Nanobody edits against growth inhibitor PemK

The surface this nanobody covers on growth inhibitor PemK, from Bacteroidota, consists mostly of strands and neighboring loops, with a mix of hydrophobic, polar and charged side chains.

Target sequence: MMYNQGDIVIIKFPFSDLPEVKKRPALVISNDKVNCTGDYLLVQITSKIKNDGLSFKLSPEDFVNNKSLPLESYIRLHKIFLLNSNLILSKATSIKDVCLSEITKNIIKLIN

Starting binder: EVQLVESGGGLVQPGRSLTLSCAASGFILSLFMMGWYRQAPGKQRELVAAILVDDTVYADSVKGRFTISRDNAKNSIYLQMNSLRPEDTALYYCARIGVDDGEDTNVWGQGTQVTVSS

Predicted starting complex, target first:
């Protein structure tokens, strides 16, 4: 199991023969029950502001060891997707447990 | 059963446009990374466009000419191909990229032929 709940990972798009890798960040929201399969449930991270009440802003203090992302970042709470580890390039950073709990609570509210 | 069915290929003149469609069944398309690949004779299959949620990414050779889009109500993706060139001639495949049951496998459609010639 390469990645854990609360990790911010870099997704690669599998284009061939390009000199640069096309990539995007995402937050791992699945727990060890899913993650041990090599599949991960993820939620989208964007730098773009959306005014629909479905964004959770990440503040610098939300990151473990203050290792923030380079741009202001928002979790898009309803933009959930599934990927295998083969499309995950690396771990960039992680968020603190209290932030993770708040994000997952807000995601759960969208289905209750 | 998971299936992808492409349509919309054909013979077109250079400079013209064509729209490919891919209808998915057996899964919710918007939860997965989806893409259009193409394979020209004697070449390896290559990804030309991908969509994940609302992120779209393109191969440099088609950027600015091709647009991938998704219609969640129809559980479908599309490839709008503008300013077509003879080098765009290929068999075009819709794919669900990456994951089925924890194994590294794409799900493929049957392909639709695009031929660009005068």
């Amino acid at each position: 199991m390469m990645y854990n709940q609360g990790d911010i990972v870099i997704i690669k798009f599998p284009f061939s023969d390009l000199p640069e890798v096309k990539k995007r960040p995402a937050l791992v929201i699945s727990n060890d029950k899913v993650n041990c399969t090599g599949d991960y449930l993820l939620v989208q991270i964007t730098s773009k502001i959306k005014n629909d009440g479905l964004s959770f802003k990440l503040s610098p203090e939300d990151f473990v060891n203050n290792k923030s992302l380079p741009l202001e970042s928002y979790i898009r709470l309803h933009k959930i997707f599934l990927l295998n580890s083969n499309l995950i390039l690396s771990k960039a950073t992680s968020i603190k447990d209290v932030c993770l709990s708040e994000i997952t609570k807000n995601i759960i509210k969208l289905i209750n | 059963e998971v299936q992808l069915v492409e349509s919309g290929g054909g013979l077109v003149q250079p400079g013209r446009s064509l729209t490919l469609s891919c209808a998915a069944s057996g899964f919710i398309l918007s939860l997965f990374m989806m893409g259009w690949y193409r394979q020209a004779p004697g070449k390896q299959r290559e990804l030309v466009a991908a969509i994940l949620v609302d992120d779209t990414v393109y191969a440099d050779s088609v950027k600015g000419r091709f647009t991938i889009s998704r219609d969640n109500a129809k559980n479908s993706i599309y490839l709008q191909m503008n300013s077509l060139r003879p080098e765009d001639t290929a068999l075009y495949y819709c794919a669900r990229i990456g994951v089925d049951d924890g194994e590294d496998t794409n799900v493929w459609g049957q392909g639709t032929q695009v031929t660009v010639s005068s």

All structures and binding outcomes here come from computation, not experiment. Numbering is sequential along each chain rather than by an antibody scheme. Each step edits the binder's parent sequence, the best design so far, and only an improvement replaces it.

Step 1. Problem: Could you say whether M33I is likely to hurt the interaction? Solution: Yes, it is predicted to hurt. This CDR1 edit trades flexible methionine for a shorter, branched side chain. Neither version can be placed reliably on the target, so contacts offer no explanation.

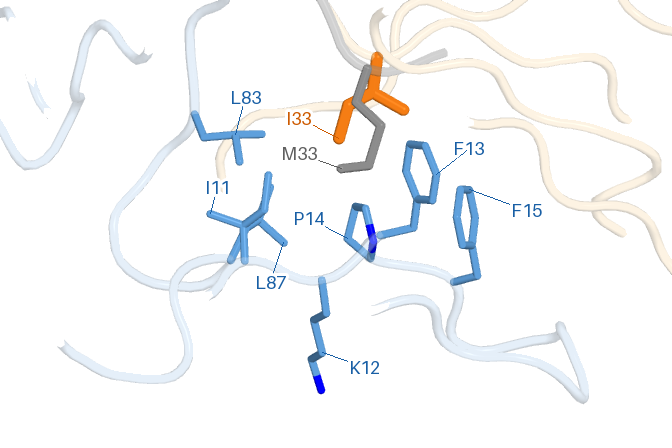
M33I is shown near target F13, P14, F15, L83 and L87, with the old side chain gray, the new one orange and target residues blue. Here and below, any dashes link polar atoms that lie close in one sampled model; the text goes by what most predictions agree on, which may be fewer bonds.

Step 2. Problem: Should I97L be considered a predicted gain-of-binding variant? Solution: Yes, it gains modelled binding and becomes the parent sequence. The binder now adopts a credible pose, with its CDR3 L97 against target P14. Leucine branches farther from the backbone than isoleucine, which may suit the proline ring in this version of the loop.

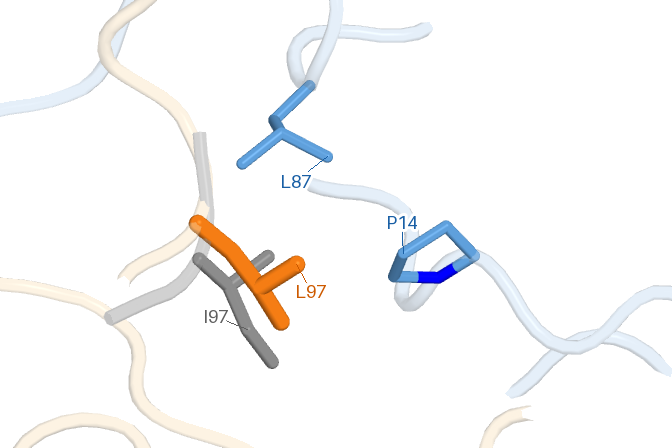
I97L is shown beside target P14 and L87.

Step 3. Problem: Is predicted binding preserved in L31I/V53Q/V57G? Solution: Yes, it is essentially preserved in the model, and the parent sequence stays. Binder position 31 keeps its backbone hydrogen bond to target L82. In CDR2, Q53 gives up valine's contact with target K79, keeps target F81 and hydrogen-bonds to the backbone of target I80. Binder V57 rests on target F13, F15 and K22, whereas glycine only grazes target F13, P14 and F15. Gains and losses may cancel.

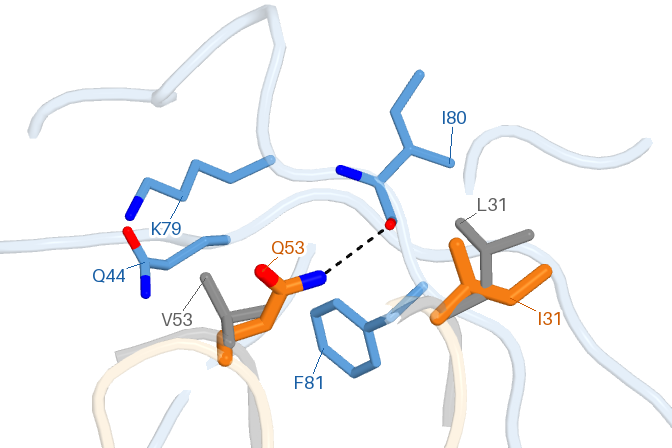
V53Q and L31I are shown with target Q44, K79, I80 and F81.

Step 4. Problem: How does computed binding shift, if at all, with L97I/G98N? Solution: The prediction shifts upward, and this becomes the parent sequence. Binder I97 leaves target P14 and just brushes target L87, while binder N98, like glycine before it, skims target N84, N86 and L87. Binder M33, D55 and V99 gain contact with target P14, F13 and N86, respectively, though binder A50 loses target F13. The benefit may come from the interface resettling.

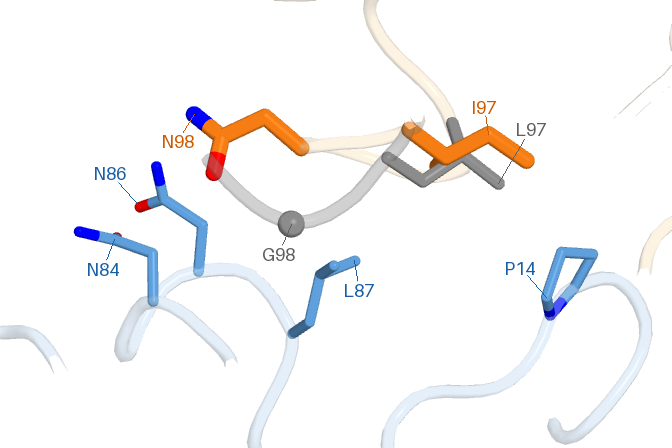
L97I and G98N are shown with target P14, N84, N86 and L87.

Step 5. Problem: Does L31S make the modelled association less stable? Solution: Yes, it is predicted to be far less stable. Binder L31 shares a backbone hydrogen bond with target L82, but the serine variant has no dependable placement. Serine has the same backbone groups, so a bulky hydrophobic side chain may be what holds CDR1 in position.

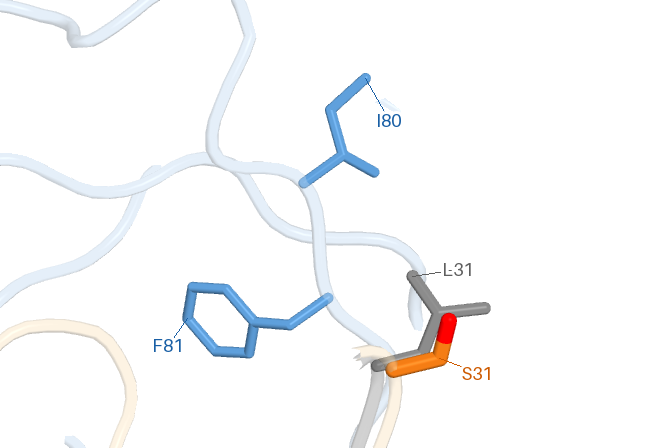
L31S is laid onto the parent's pose beside target I80 and F81.

Step 6. Problem: Would swapping the parent sequence for L52F/D100S improve predicted binding? Solution: No, it is a large computed setback. Binder L52 nestles among target I11, F13, F81 and L83, and binder D100 touches target P14 and forms a salt bridge with target K12. The variant cannot be positioned with confidence. Phenylalanine may overfill the hydrophobic patch, but this step does not separate the edits.

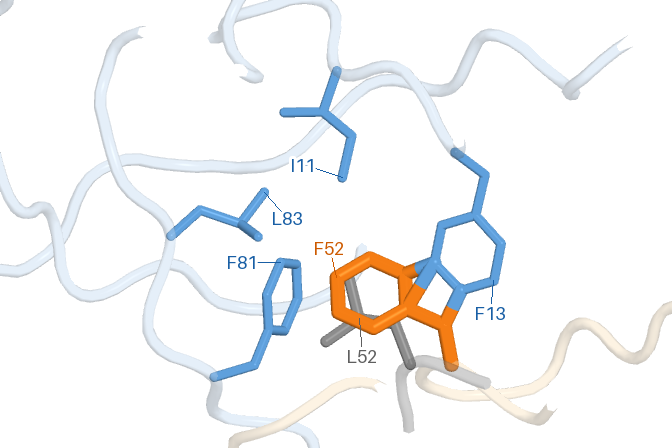
L52F is shown among target I11, F13, F81 and L83.

Step 7. Problem: Is D54K likely to hurt the interaction? Solution: Yes, it is expected to hurt badly. In CDR2, D54 hydrogen-bonds to target Q44, and with lysine no trustworthy pose emerges. Lysine's side chain cannot accept that bond, and its positive charge may be repelled by nearby target R76 and K79.

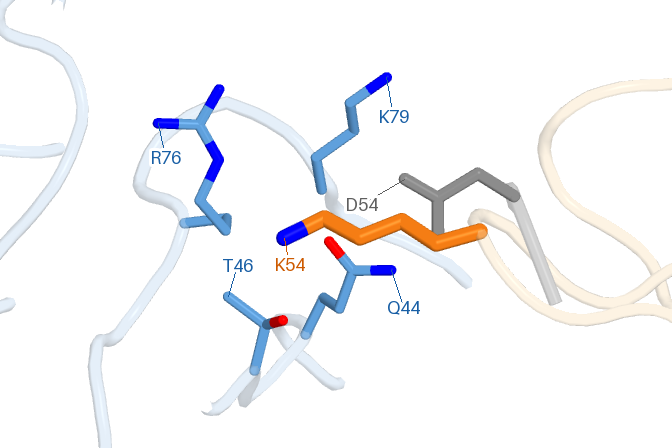
D54K is laid onto the parent's pose near target Q44, T46, R76 and K79.

Step 8. Problem: Should N98G/D100S/T105G count as a predicted gain-of-binding variant? Solution: Yes, it gains modelled binding and becomes the parent sequence. Binder G98 replaces asparagine's glancing contacts with a backbone-to-backbone hydrogen bond to target N84. Binder S100 gives up target P14 and the salt bridge to target K12, but hydrogen-bonds to target D39 through both backbone and side chain. A hydroxyl plausibly suits that acidic partner better than aspartate does. Binder position 105 makes no lasting contact either way, though glycine could help CDR3 bend. No single edit can take the credit.

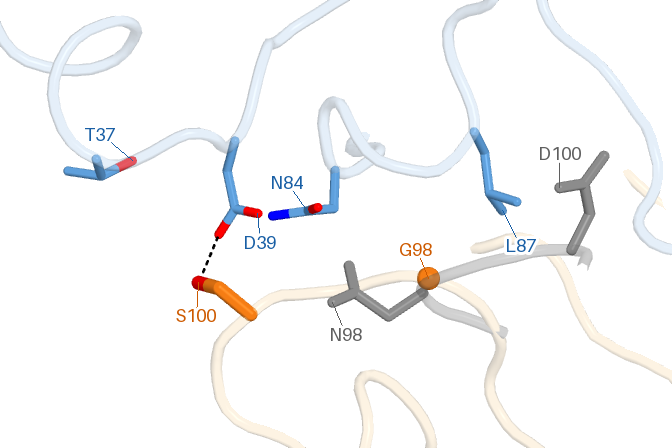
N98G and D100S are shown near target T37, D39, N84 and L87, with the old binder laid onto the new pose.

Step 9. Problem: Is predicted binding preserved in L31I/D55S? Solution: No, the model reduces it. Binder I31 keeps the backbone bond to target L82, while binder position 55 exchanges packing and a salt bridge with target R24 for a hydrogen bond. Losing the charge pair is a plausible cause, although L31I may contribute.

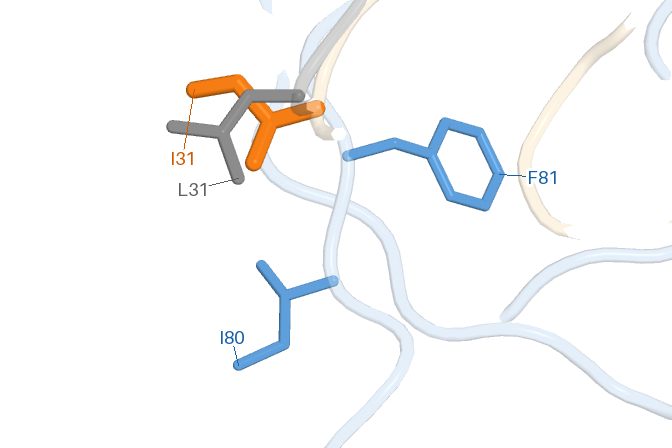
L31I is shown beside target I80 and F81.

Step 10. Problem: Can you tell how computed binding shifts, if at all, with M33F/V53M/V57G? Solution: The prediction shifts sharply downward. Binder F33 keeps target F13, L83 and L87 and adds target P14, which binder I97 loses. Binder M53 retains target K79 and F81, but binder G57 keeps only a faint touch on target F13. Since V57G is tolerated within step 3, the loss may reflect crowding by the larger side chains or the absence of a compensating binder Q53.

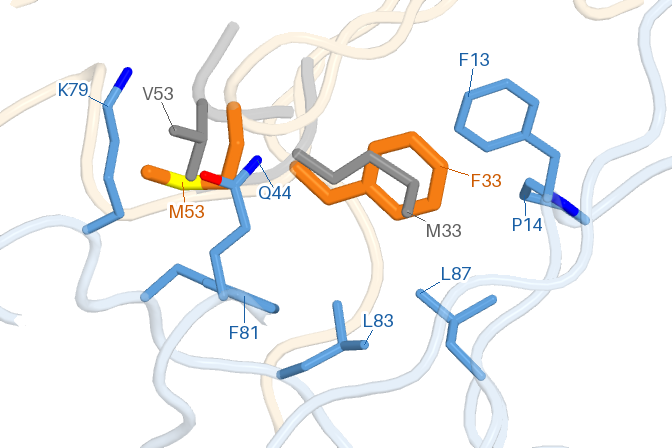
M33F and V53M are shown with target F13, P14, K79, F81, L83 and L87.

Step 11. Problem: Does V57S/E103D make the modelled association less stable? Solution: No, predicted stability is about the same, and the parent sequence stays. Binder S57 loses target K22 but still lies against target F13 and F15, and a new hydrogen bond to the backbone of target P14 may compensate. In CDR3, neither E103 nor D103 engages the target consistently.

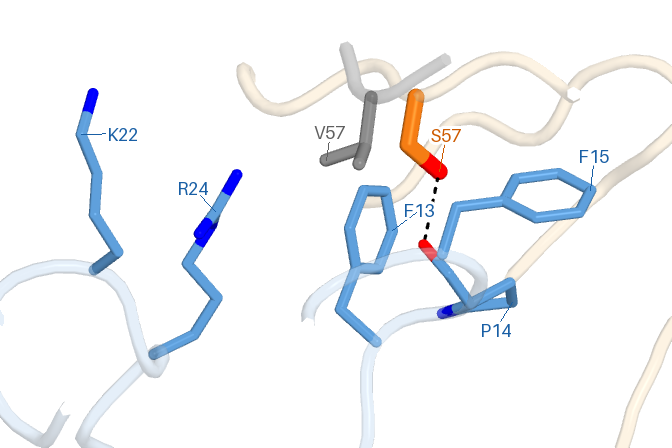
V57S is shown with target F13, P14, F15, K22 and R24.

Step 12. Problem: Would replacing the parent sequence with Y58W/G98V/S100N improve predicted binding? Solution: No, it is a computed setback. Binder W58, like tyrosine, hardly reaches target F15. Binder V98 leans on target N84 without the backbone bond, and binder N100 loses the bonds to target D39, merely grazing target N86. Added hydrophobic contacts from binder L52 and I97 apparently do not make up for those bonds.

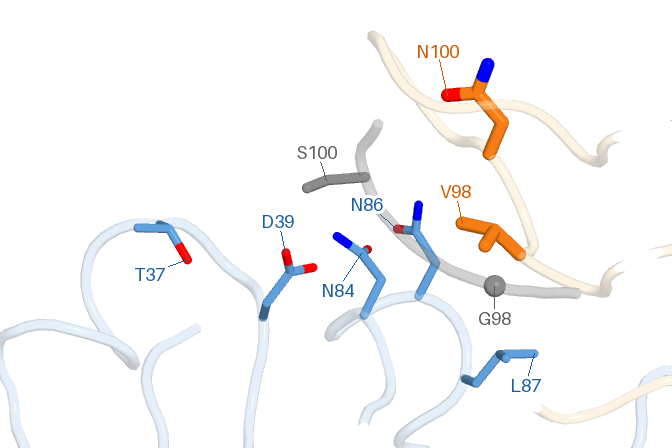
G98V and S100N are shown with target T37, D39, N84, N86 and L87.

Step 13. Problem: Could you say whether G98S is likely to hurt the interaction? Solution: Yes, the predicted harm is large. Binder G98 bonds to the backbone of target N84, whereas the serine variant finds no reliable pose. This arrangement of CDR3 may need backbone angles or a close approach that glycine allows most easily.

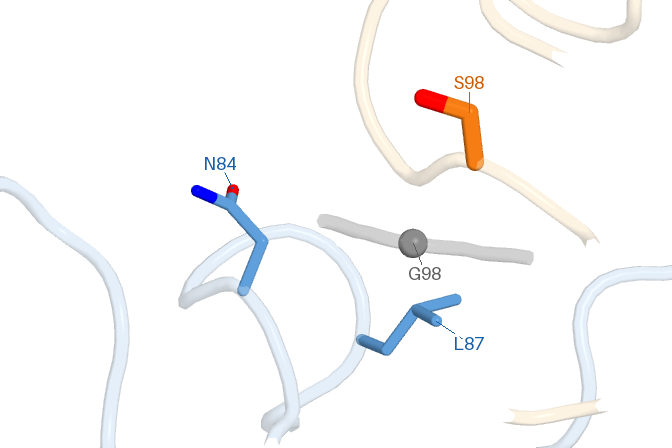
G98S is shown beside target N84 and L87.

Step 14. Problem: Should G98H be considered a predicted gain-of-binding variant? Solution: No, it loses modelled binding. Binder H98 only skims target D39, N84, N86 and L87, and the backbone bonds from binder positions 98 and 100 both disappear. This again suggests that a side chain disturbs the present loop shape, but the contacts do not explain why histidine costs less than serine.

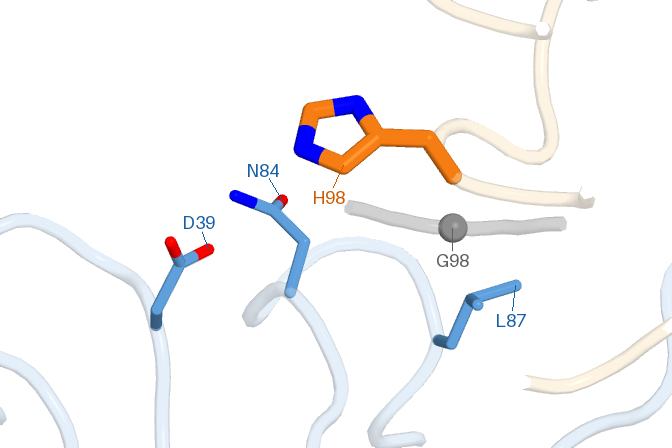
G98H is shown with target D39, N84 and L87.

Step 15. Problem: Is predicted binding preserved in A59E/I97F/S100G? Solution: No, it is greatly reduced in the model. Binder E59 still meets target F15, but brings a charge beside that nonpolar ring. Binder F97 keeps target P14 and adds target L87. Binder G100 retains only the backbone bond to target D39, and binder G98 loses its bond to target N84. Charge, bulk and lost hydrogen bonds could each contribute.

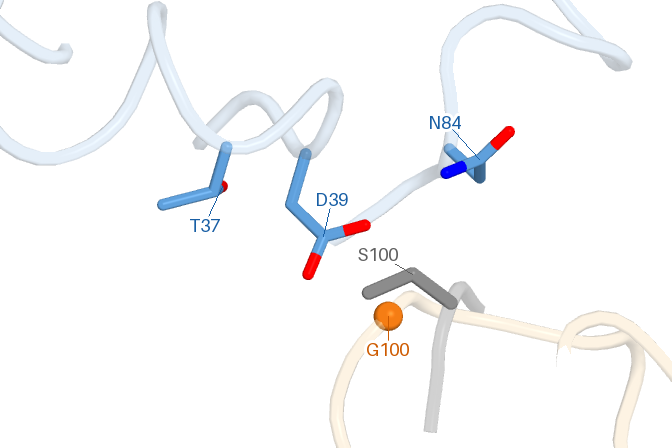
S100G is shown with target T37, D39 and N84.

Step 16. Problem: How does computed binding shift, if at all, with L31I/S100D? Solution: The prediction shifts downward. Binder I31 again holds the backbone bond to target L82. Binder D100 loses serine's bonds to target D39 without recovering the earlier salt bridge to target K12. Repulsion between the aspartates is a reasonable inference, though the edits are not tested separately.

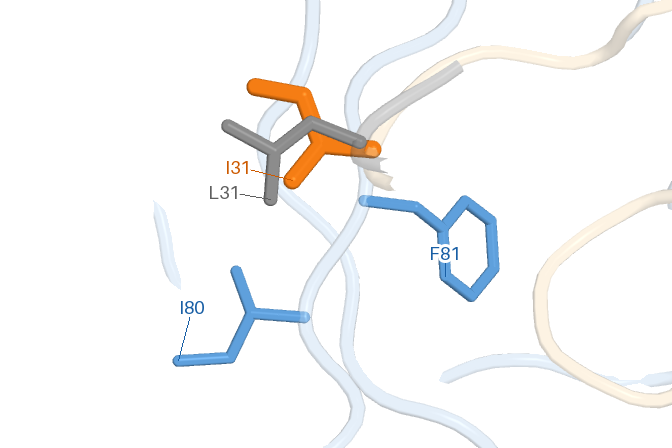
L31I is shown next to target I80 and F81.

Step 17. Problem: Does V57G/I97D/G98S make the modelled association less stable? Solution: Yes, it is expected to be much less stable. In the parent sequence, V57 covers target F13, F15 and K22, I97 meets target P14, and G98 bonds to target N84. The variant has no convincing placement. G98S alone is very damaging in step 13, and removing two hydrophobic side chains may add to the harm.

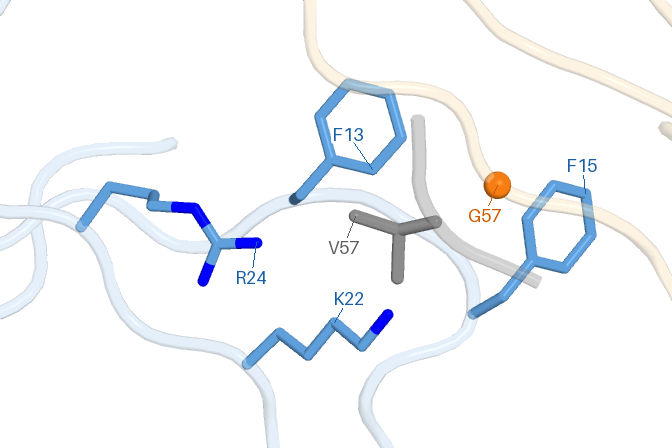
V57G is shown with target F13, F15, K22 and R24.

The best design overall comes from step 8. Because binder positions 97 and 98 return to their starting residues, it differs from the start only by D100S/T105G. Its predicted binding is far better than the start's, with moderate confidence in the modelled interface.

Final binder: EVQLVESGGGLVQPGRSLTLSCAASGFILSLFMMGWYRQAPGKQRELVAAILVDDTVYADSVKGRFTISRDNAKNSIYLQMNSLRPEDTALYYCARIGVSDGEDGNVWGQGTQVTVSS

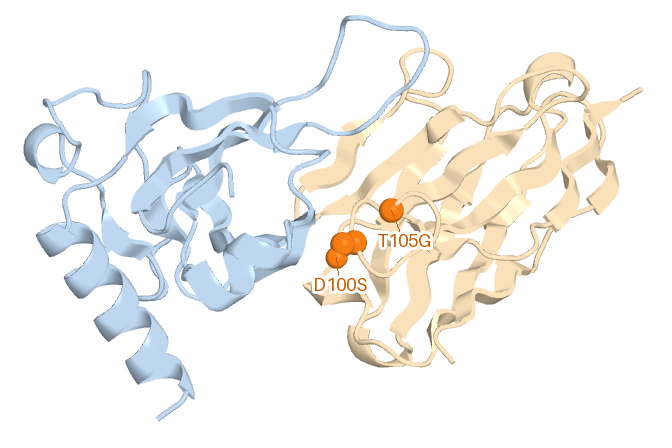
The final complex shows the target in pale blue and the binder in pale orange, with side chains that differ from the start as orange spheres.

Against this target, the predictions favor moderately sized hydrophobic side chains over the patch formed by target F13, P14, F15, F81, L83 and L87. Binder M33, L47, A50, L52, V53, V57, A59 and I97 provide that cover, although glutamine at 53 and serine at 57 are tolerated in combinations where they hydrogen-bond to the target backbone. In CDR1, the predictions favor leucine at 31, whose backbone bonds to target L82 while binder F32 rests against the same residue.

Around the patch, they favor aspartates at binder positions 54 and 55, facing target Q44 and R24. In CDR3, they favor G98 and S100, alongside G105, for hydrogen bonds to target N84 and D39. The preference for glycine at 98 depends on context, since asparagine does better while the binder still has D100 and T105.

The predictions argue against L31S, M33I, D54K and replacing G98 in the final loop. Less certainly, because these edits come in combinations, they also disfavor phenylalanine at binder positions 33, 52 and 97, and acidic side chains at 59, 97 and 100.